The starting design was an 83-residue minibinder that laid an opening loop and three helices against a largely helical surface of its target, a histidine phosphotransferase ChpT C-terminal domain-containing protein from Rhodobacterales.

Target sequence: MDEHKLQFSALVGARICHDLISPIGAINNGMELLSMSGAPQSPEIELIAQSVDAANARIRFFRIAYGATSTEQFLGRSEITSILRDFTKGSRLVLNWHPLEDVTRSEVQLVFLAIQCAEQALPYGGHVEIERLRGRWSLALSGERISLDQDLWDSLAGISEFKPEAYRETIPAHVQFLLLPMHARDLDRTPNYTQSETEVTLLV

Starting design: GRFEPFTPEQIETIKLGLAYDVEGSLPEMREAYRAVERGRRVVRELVRREGGTPEFEELLENLAVLRDLFRELVEDLEEKARQ

Structure prediction before any mutation:
Amino acid sequence: MDEHKLQFSALVGARICHDLISPIGAINNGMELLSMSGAPQSPEIELIAQSVDAANARIRFFRIAYGATSTEQFLGRSEITSILRDFTKGSRLVLNWHPLEDVTRSEVQLVFLAIQCAEQALPYGGHVEIERLRGRWSLALSGERISLDQDLWDSLAGISEFKPEAYRETIPAHVQFLLLPMHARDLDRTPNYTQSETEVTLLV
Amino acid sequence: GRFEPFTPEQIETIKLGLAYDVEGSLPEMREAYRAVERGRRVVRELVRREGGTPEFEELLENLAVLRDLFRELVEDLEEKARQ
């Protein structure tokens, strides 16, 4: 029990650090250019600002995706869409959040984990249409090139508890495939997906 | 808007993840800390020299929050490396 919790937390922590390296590296690139020039320039300062904004956007997303589920607060559409827009800024992934109503933090957490699963399947970009349908969430993934890892996605329906062998085979980049079914189970749901030639639909 | 940091629980989760490979994590976190602190010093000097705008003051505050995050992670890793 405690050993599995520690291993799980380590995967989450490593995932967070791994995802922050890119925007931080962009700050360093801006500083290297300034050292070559000897004086601050507007483009270099803008790169630093954009890099900080990118790190902030990821932290805002992670506070919800990996946060505690014991608090039942609501988030409004404007806050949710702000987080998602900033999270995907500069990427080829387009997230379209369709619900108009306020959503509990636990439900938003579930969808943010599902978005991370969608990212795995859309490494070359694409669109994710996010709808709430009768107490379930539908994420419809489309793009010119969907790269779905069959074993990872099939595991979403079979996971009811974290198991040691699943942890040992899981890298930090895939931790969402462990977290999503665990949190869905806490809400009495089991994720599943359907796949066609042009679209993947994830139900959570 | 003002940067909102990780919760204490999330910070502890991050520390656990980094501790799986202290030797690999420490140089990465030191580099992150140094990059953020250098960026912060440049922006601070620009604010001092040319006067601040709300945008530059916000950037400076956000850089300080990131600096504090990475400082804490580096200090934790350095403590663990001494054991």
């Amino acid at each position: 029990m405690d050993e599995h919790k520690l291993q799980f937390s380590a995967l989450v922590g490593a995932r967070i650090c791994h995802d922050l390296i890119s925007p931080i590296g962009a700050i360093n690139n801006g500083m290297e250019l300034l050292s070559m020039s000897g004086a601050p320039q507007s483009p270099e300062i803008e790169l630093i600002a954009q890099s900080v904004d990118a790190a902030n956007a990821r932290i805002r997303f992670f506070r919800i995706a990996y946060g505690a589920t014991s608090t039942e607060q609501f988030l409004g559409r404007s806050e949710i869409t702000s987080i998602l827009r900033d999270f995907t800024k500069g990427s080829r992934l387009v997230l379209n959040w369709h619900p108009l109503e306020d959503v509990t933090r636990s439900e938003v957490q579930l969808v943010f984990l599902a978005i991370q699963c969608a990212e795995q399947a859309l490494p070359y970009g694409g669109h994710v249409e996010i709808e709430r349908l009768r107490g379930r969430w539908s994420l419809a993934l489309s793009g010119e090139r969907i790269s779905l890892d069959q074993d990872l996605w099939d595991s979403l329906a079979g996971i009811s508890e974290f198991k040691p062998e699943a942890y040992r085979e899981t890298i930090p980049a895939h931790v969402q495939f462990l977290l999503l079914p665990m949190h869905a189970r806490d809400l009495d749901r089991t994720p599943n997906y359907t796949q066609s030639e042009t679209e993947v639909t994830l139900l959570v | 808007g003002r940067f909102e940091p990780f919760t204490p629980e999330q910070i502890e989760t991050i520390k656990l993840g980094l501790a799986y490979d202290v030797e690999g994590s420490l140089p990465e976190m030191r580099e992150a800390y140094r990059a953020v602190e250098r960026g912060r010093r440049v922006v601070r000097e620009l604010v001092r020299r040319e006067g601040g705008t709300p945008e530059f003051e916000e950037l400076l505050e956000n850089l300080a929050v990131l600096r504090d995050l990475f400082r804490e992670l580096v200090e934790d890793l350095e403590e663990k490396a001494r054991q």

All structures and binding outcomes here were computer predictions, not measurements.

The binder's loop set Phe3 and Phe6 against target Ile59, while its first helix reached target Ile16, Cys17 and Arg63. The other two helices covered a greasy stretch of the target that included Ile24, Met31, Ile45 and Val52. Each variant was built from the current lead, the best design up to that point.

## Variant 1: L46G and L66G

The replacements L46G and L66G together scored below the starting design. Binder Leu46 had rested on target Ile45, and binder Leu66 on target Val52 and Ala55, but the variant could not be placed reliably. Glycine removes nonpolar surface and loosens helices, so either change could have been responsible.

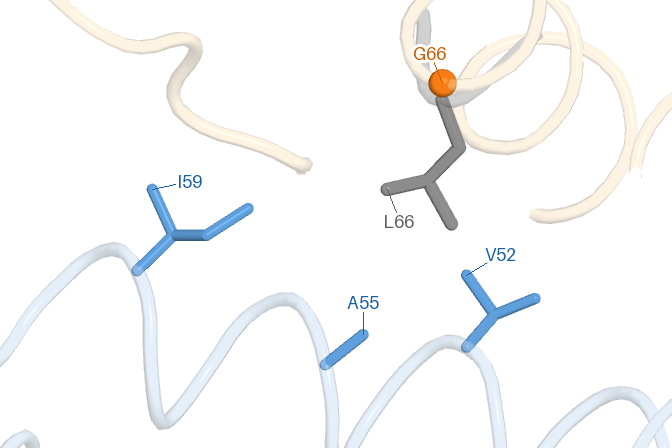
L66G beside target Val52, Ala55 and Ile59, with the old side chain in gray, the new residue in orange and the target's residues in blue. Only one of the repeated predictions is pictured each time, with dashes for its possible hydrogen bonds; the text follows the consensus of the predictions, so the two can differ.

## Variant 2: E4Y and Y20P

Pairing E4Y with Y20P was expected to help greatly, and both were carried forward. In the opening loop, Glu4 had only grazed the target, whereas Tyr4 lay against target Arg60 and made a backbone hydrogen bond to target Asn56. Binder Tyr20 had touched target Ala10, but proline found no lasting partner. Binder Glu31 and Ala35 also gained contacts with target Asn28 and Ile27, respectively. Neither replacement could be credited alone.

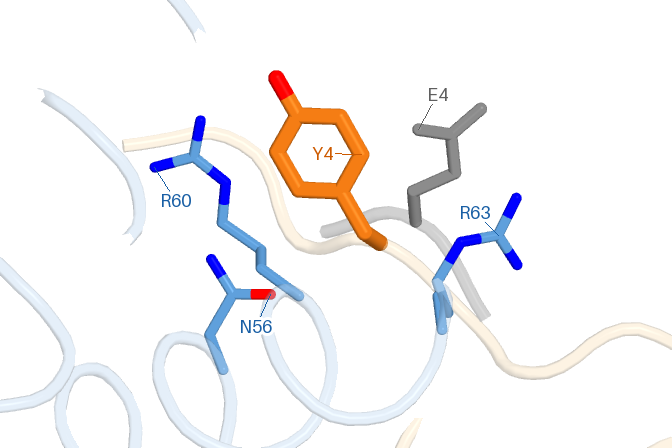
E4Y with target Asn56, Arg60 and Arg63.

## Variant 3: F6Y and F70L

With F6Y and F70L, the design scored far below the current lead. Binder Phe6 had nestled among target Ile16, Leu20, Ile59 and Phe62, and binder Phe70 had covered target Ile24. No dependable arrangement emerged afterward. A hydroxyl in an oily pocket may have been costly, as may the loss of the ring at position 70.

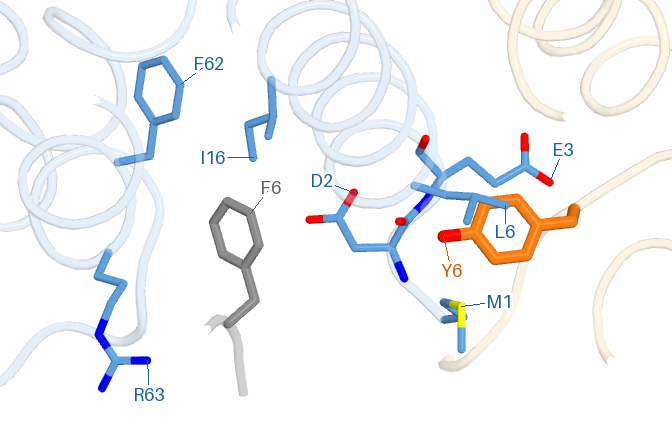
F6Y laid onto the earlier design's pose, with target residues including Ile16, Phe62 and Arg63.

## Variant 4: Y4Q

Y4Q was predicted to be very harmful. Binder Tyr4 had engaged target Asn56 and Arg60, and with glutamine the binder's placement became uncertain. The ring may have steadied the loop in this particular lead, where it leaned on the arginine.

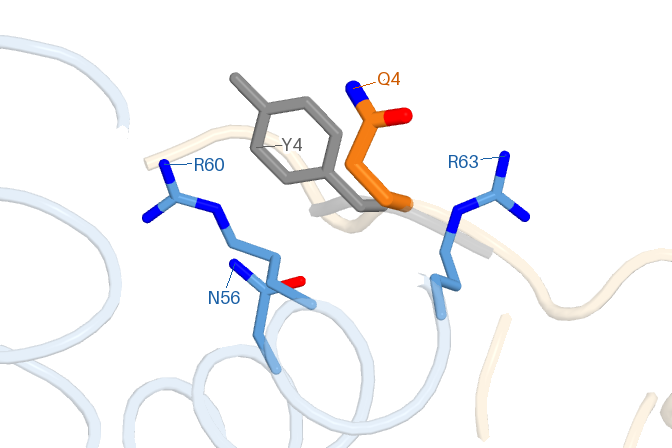
Y4Q near target Asn56, Arg60 and Arg63.

## Variant 5: Q10D and L66M

The combination of Q10D and L66M was expected to hurt. In the first helix, Asp10 formed a salt bridge with target Arg63 but gave up the packing that glutamine had supplied. Binder Met66 kept leucine's contacts with target Ile24 and Val52 while losing Ala55. Binder Phe6 and Ala35 also shed contacts, so lost packing may have outweighed the new charge pair.

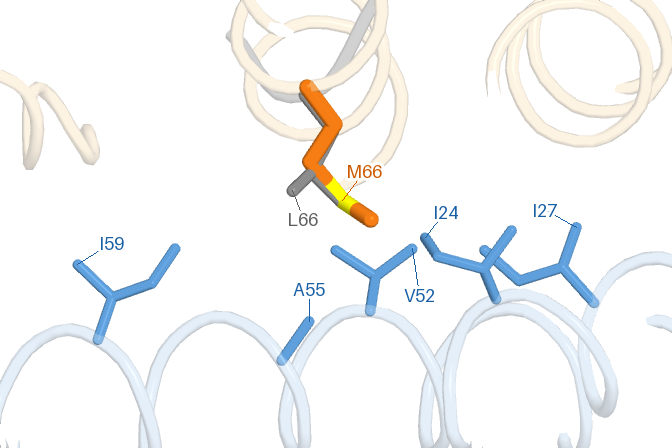
L66M among target Ile24, Ile27, Val52, Ala55 and Ile59.

## Variant 6: Q10E

Q10E scored far above the current lead and took its place. Like glutamine, binder Glu10 lay along target Arg63, but it added a salt bridge. Being one carbon longer than aspartate probably let it do both.

The binder's loop contacts shifted too. Tyr4 left target Arg60 and moved its backbone hydrogen bond from target Asn56 to Arg63, while the backbone of binder Gly1 took over at Asn56. Binder Phe6 lost touch with target Ile16.

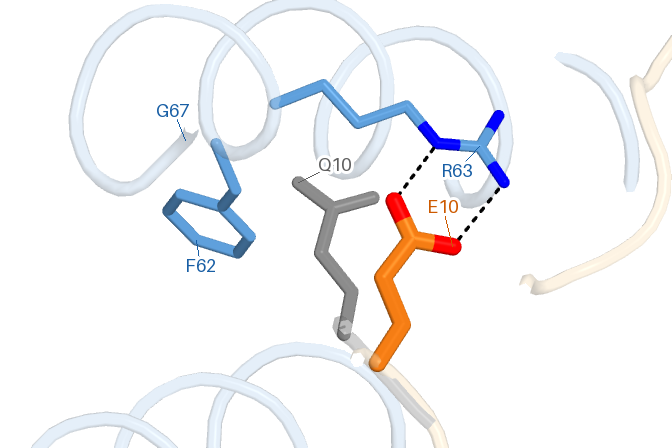
Q10E with target Phe62, Arg63 and Gly67.

## Variant 7: L18F

The replacement L18F was predicted to be harmful. Leucine and phenylalanine both met target Cys17 from the first helix, and binder Leu16 gained a contact with target Ser9. The contacts did not explain the decline.

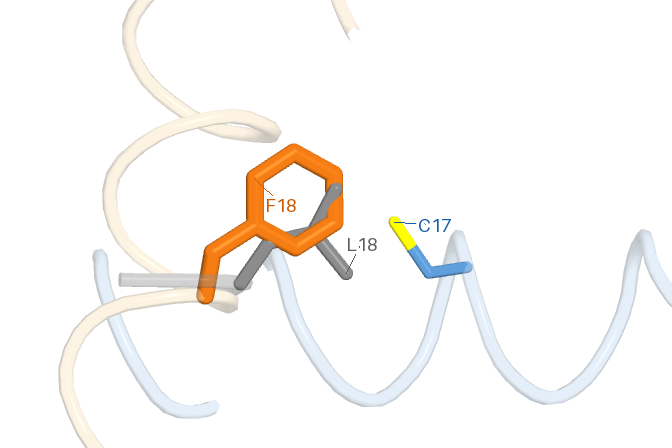
L18F next to target Cys17.

## Variant 8: G17Y

G17Y was expected to hurt badly. Gly17, in the binder's first helix, had just brushed target Ala10, Gly13 and Ala14, and the tyrosine variant had no convincing fit. The two helices probably approached too closely to admit a large ring.

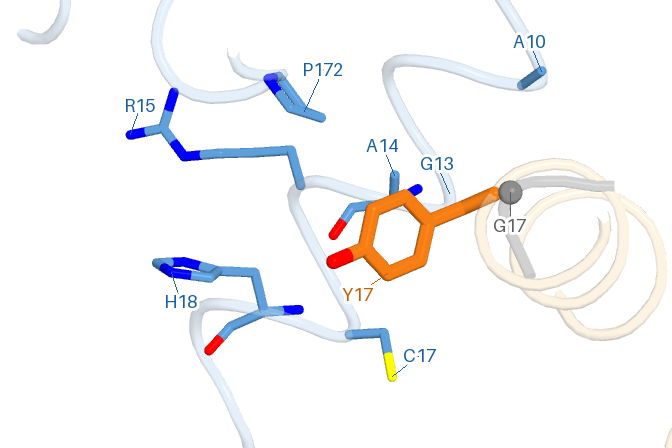
G17Y laid onto the earlier design's pose, with target residues including Ala10, Gly13, Ala14 and Cys17.

## Variant 9: F3I

F3I was predicted to be helpful and joined the current lead. From the opening loop, Phe3 had touched target Ala55, Asn56 and Ile59, and Ile3 retained Asn56 and Ile59. A compact, branched side chain may have fitted better despite its shorter reach, although the contacts alone did not show why.

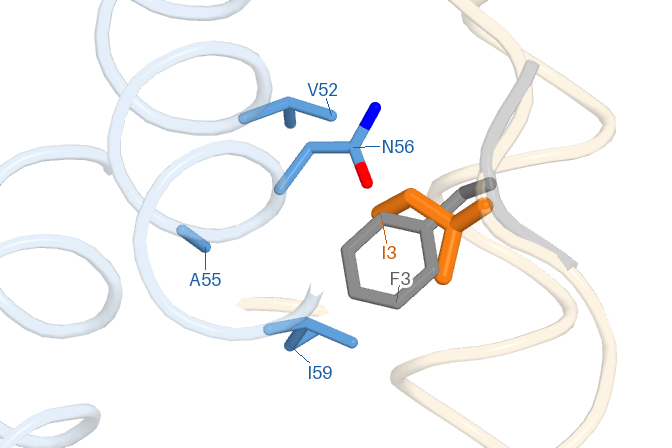
F3I beside target Val52, Ala55, Asn56 and Ile59.

## Variant 10: I14K

The I14K variant scored far below the current lead. Ile14, in the first helix, had sat against target Ile16. With lysine, the binder adopted a different pose, in which Lys14 contacted target Met182, hydrogen-bonded to its backbone and formed a salt bridge with target Asp186. The original nonpolar site probably could not accommodate a charge.

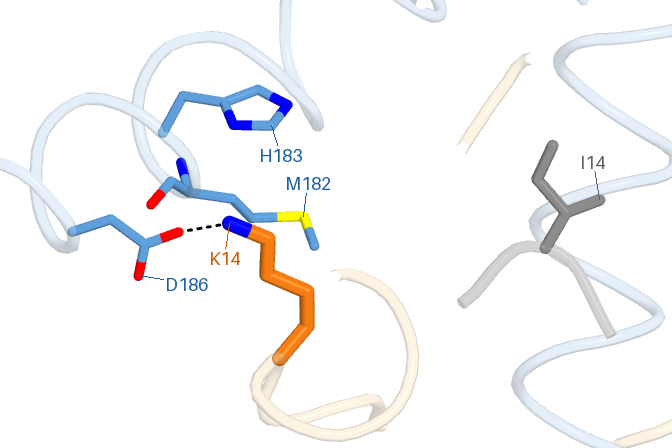
I14K with the old binder laid onto the new pose, near target Met182, His183 and Asp186.

## Variant 11: Y4P

Y4P was predicted to be harmless, but offered no gain and was not kept. Binder Pro4 preserved tyrosine's backbone hydrogen bond to target Arg63. With the ring no longer resting on target Arg60, the side chain seemed to matter less than when glutamine was tried.

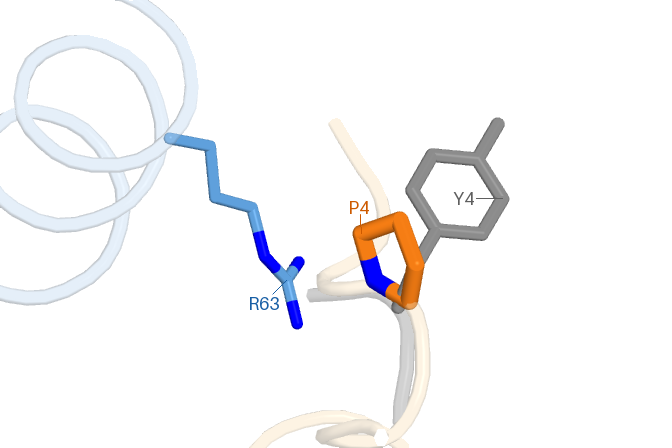
Y4P with target Arg63.

## Variant 12: L46W and L66V

Together, L46W and L66V scored about level with the current lead, which stayed in place. In the second helix, Trp46 kept leucine's contact with target Ile45 and also reached target Pro40, Gln41 and Ser42. In the third, the shorter Val66 held target Ile24 but lost Val52. A gain and a loss may have cancelled, or neither mattered much.

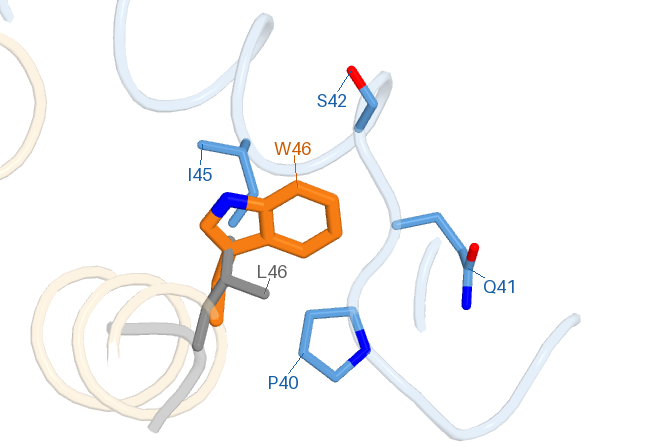
L46W against target Pro40, Gln41, Ser42 and Ile45.

## Variant 13: V42A and F56R

V42A with F56R was expected neither to help nor to hurt, and the pair was left behind. Binder Val42 had touched target Met31, Leu34, Pro40 and Ile48, whereas alanine reached only Met31. Binder Phe56 had covered target Ile45, while arginine merely skimmed target Ser42. Elsewhere, binder Glu45 gained target Pro40 and binder Val43 lost target Ile48. This end of the interface appeared to tolerate thinner packing.

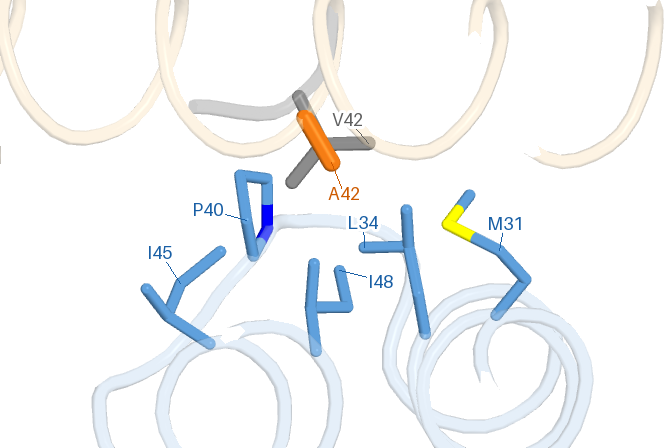
V42A among target Met31, Leu34, Pro40, Ile45 and Ile48.

## Variant 14: I3S

I3S was predicted to be highly harmful. Binder Ser3 traded isoleucine's packing against target Asn56 and Ile59 for a hydrogen bond to Asn56. The binder's helices also lost contacts with target Ile48 and Val52. The polar bond seemed a poor substitute for nonpolar cover.

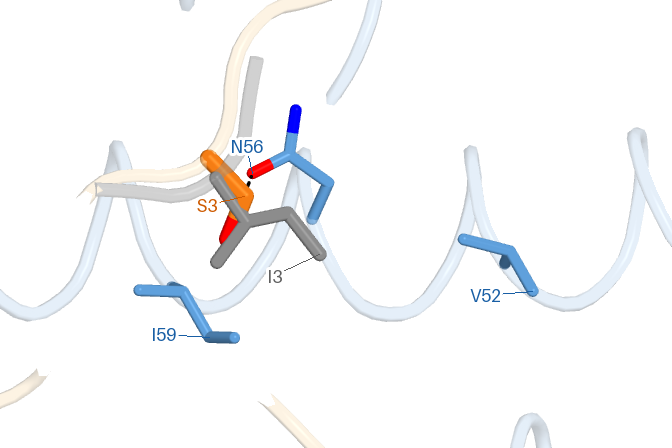
I3S near target Val52, Asn56 and Ile59.

## Variant 15: I3H

With I3H, the design scored far below the current lead. Binder His3 still leaned on target Asn56 but no longer on Ile59. Phenylalanine and isoleucine had both reached Ile59, unlike serine and histidine, which suggested that covering it was this position's main job.

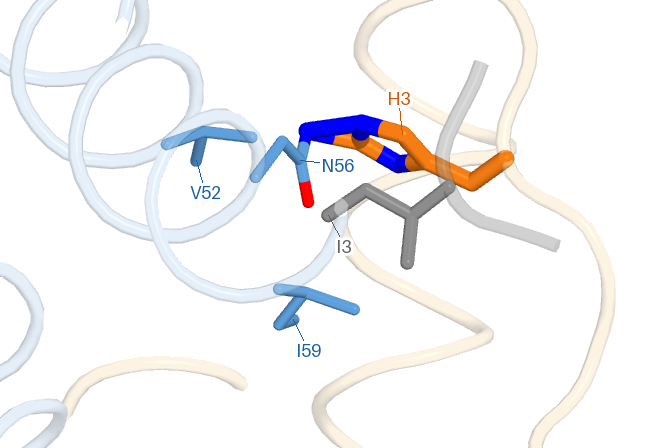
I3H near target Val52, Asn56 and Ile59.

## Variant 16: Y4D

Y4D scored roughly the same as the current lead and was not adopted. Binder Asp4 made the same backbone hydrogen bond to target Arg63 as tyrosine and proline had, again suggesting that the main chain did the work in this loop arrangement.

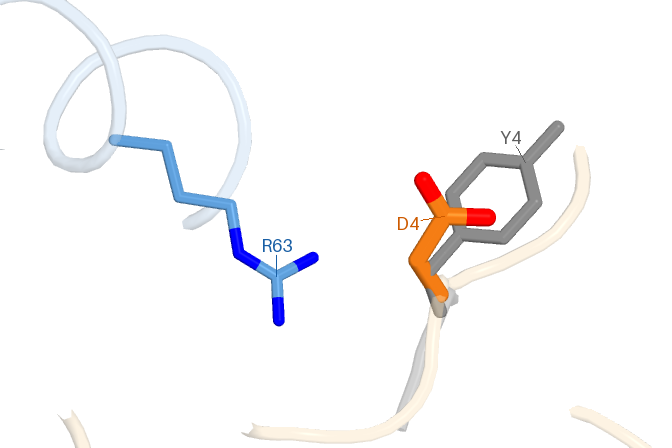
Y4D with target Arg63.

## The resulting design

The best design overall was variant 9, which carried F3I, E4Y, Q10E and Y20P. It scored far above the start, and its interface was predicted with confidence.

Final design: GRIYPFTPEEIETIKLGLAPDVEGSLPEMREAYRAVERGRRVVRELVRREGGTPEFEELLENLAVLRDLFRELVEDLEEKARQ

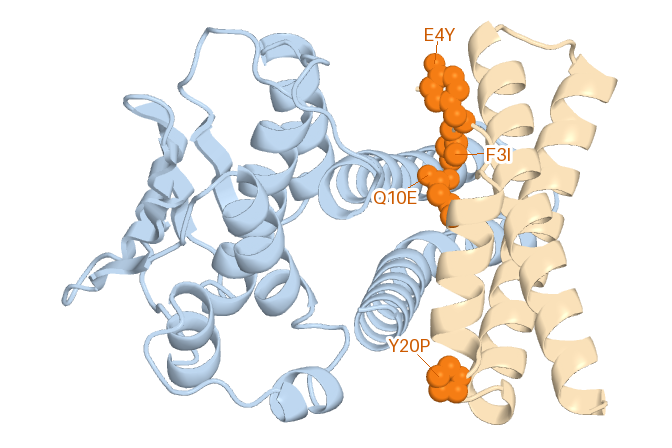
The whole final complex, with the target in pale blue, the binder in pale orange and the side chains that differ from the start as orange spheres.

## What the target wanted

The predictions favored a nonpolar side chain at binder position 3 to cover target Ile59, with isoleucine the best of those tried, and glutamate at position 10 to both lie along and pair with target Arg63. In the rest of the first helix, they preferred isoleucine at 14 against target Ile16, glycine at the close approach at 17, and leucine over phenylalanine at 18.

Binder Phe6, Leu46, Leu66 and Phe70 supplied further nonpolar contacts, though they were only changed in pairs and their individual worth remained uncertain. Positions 42 and 56 tolerated a joint change, and position 4 accepted very different residues once its backbone bonded to target Arg63.

The predictions argued against a polar residue at 3, a positive charge at 14, bulk at 17, glycines at both 46 and 66, and F6Y combined with F70L. New polar contacts were favored where they added to a side chain's packing, and fared poorly where they replaced it.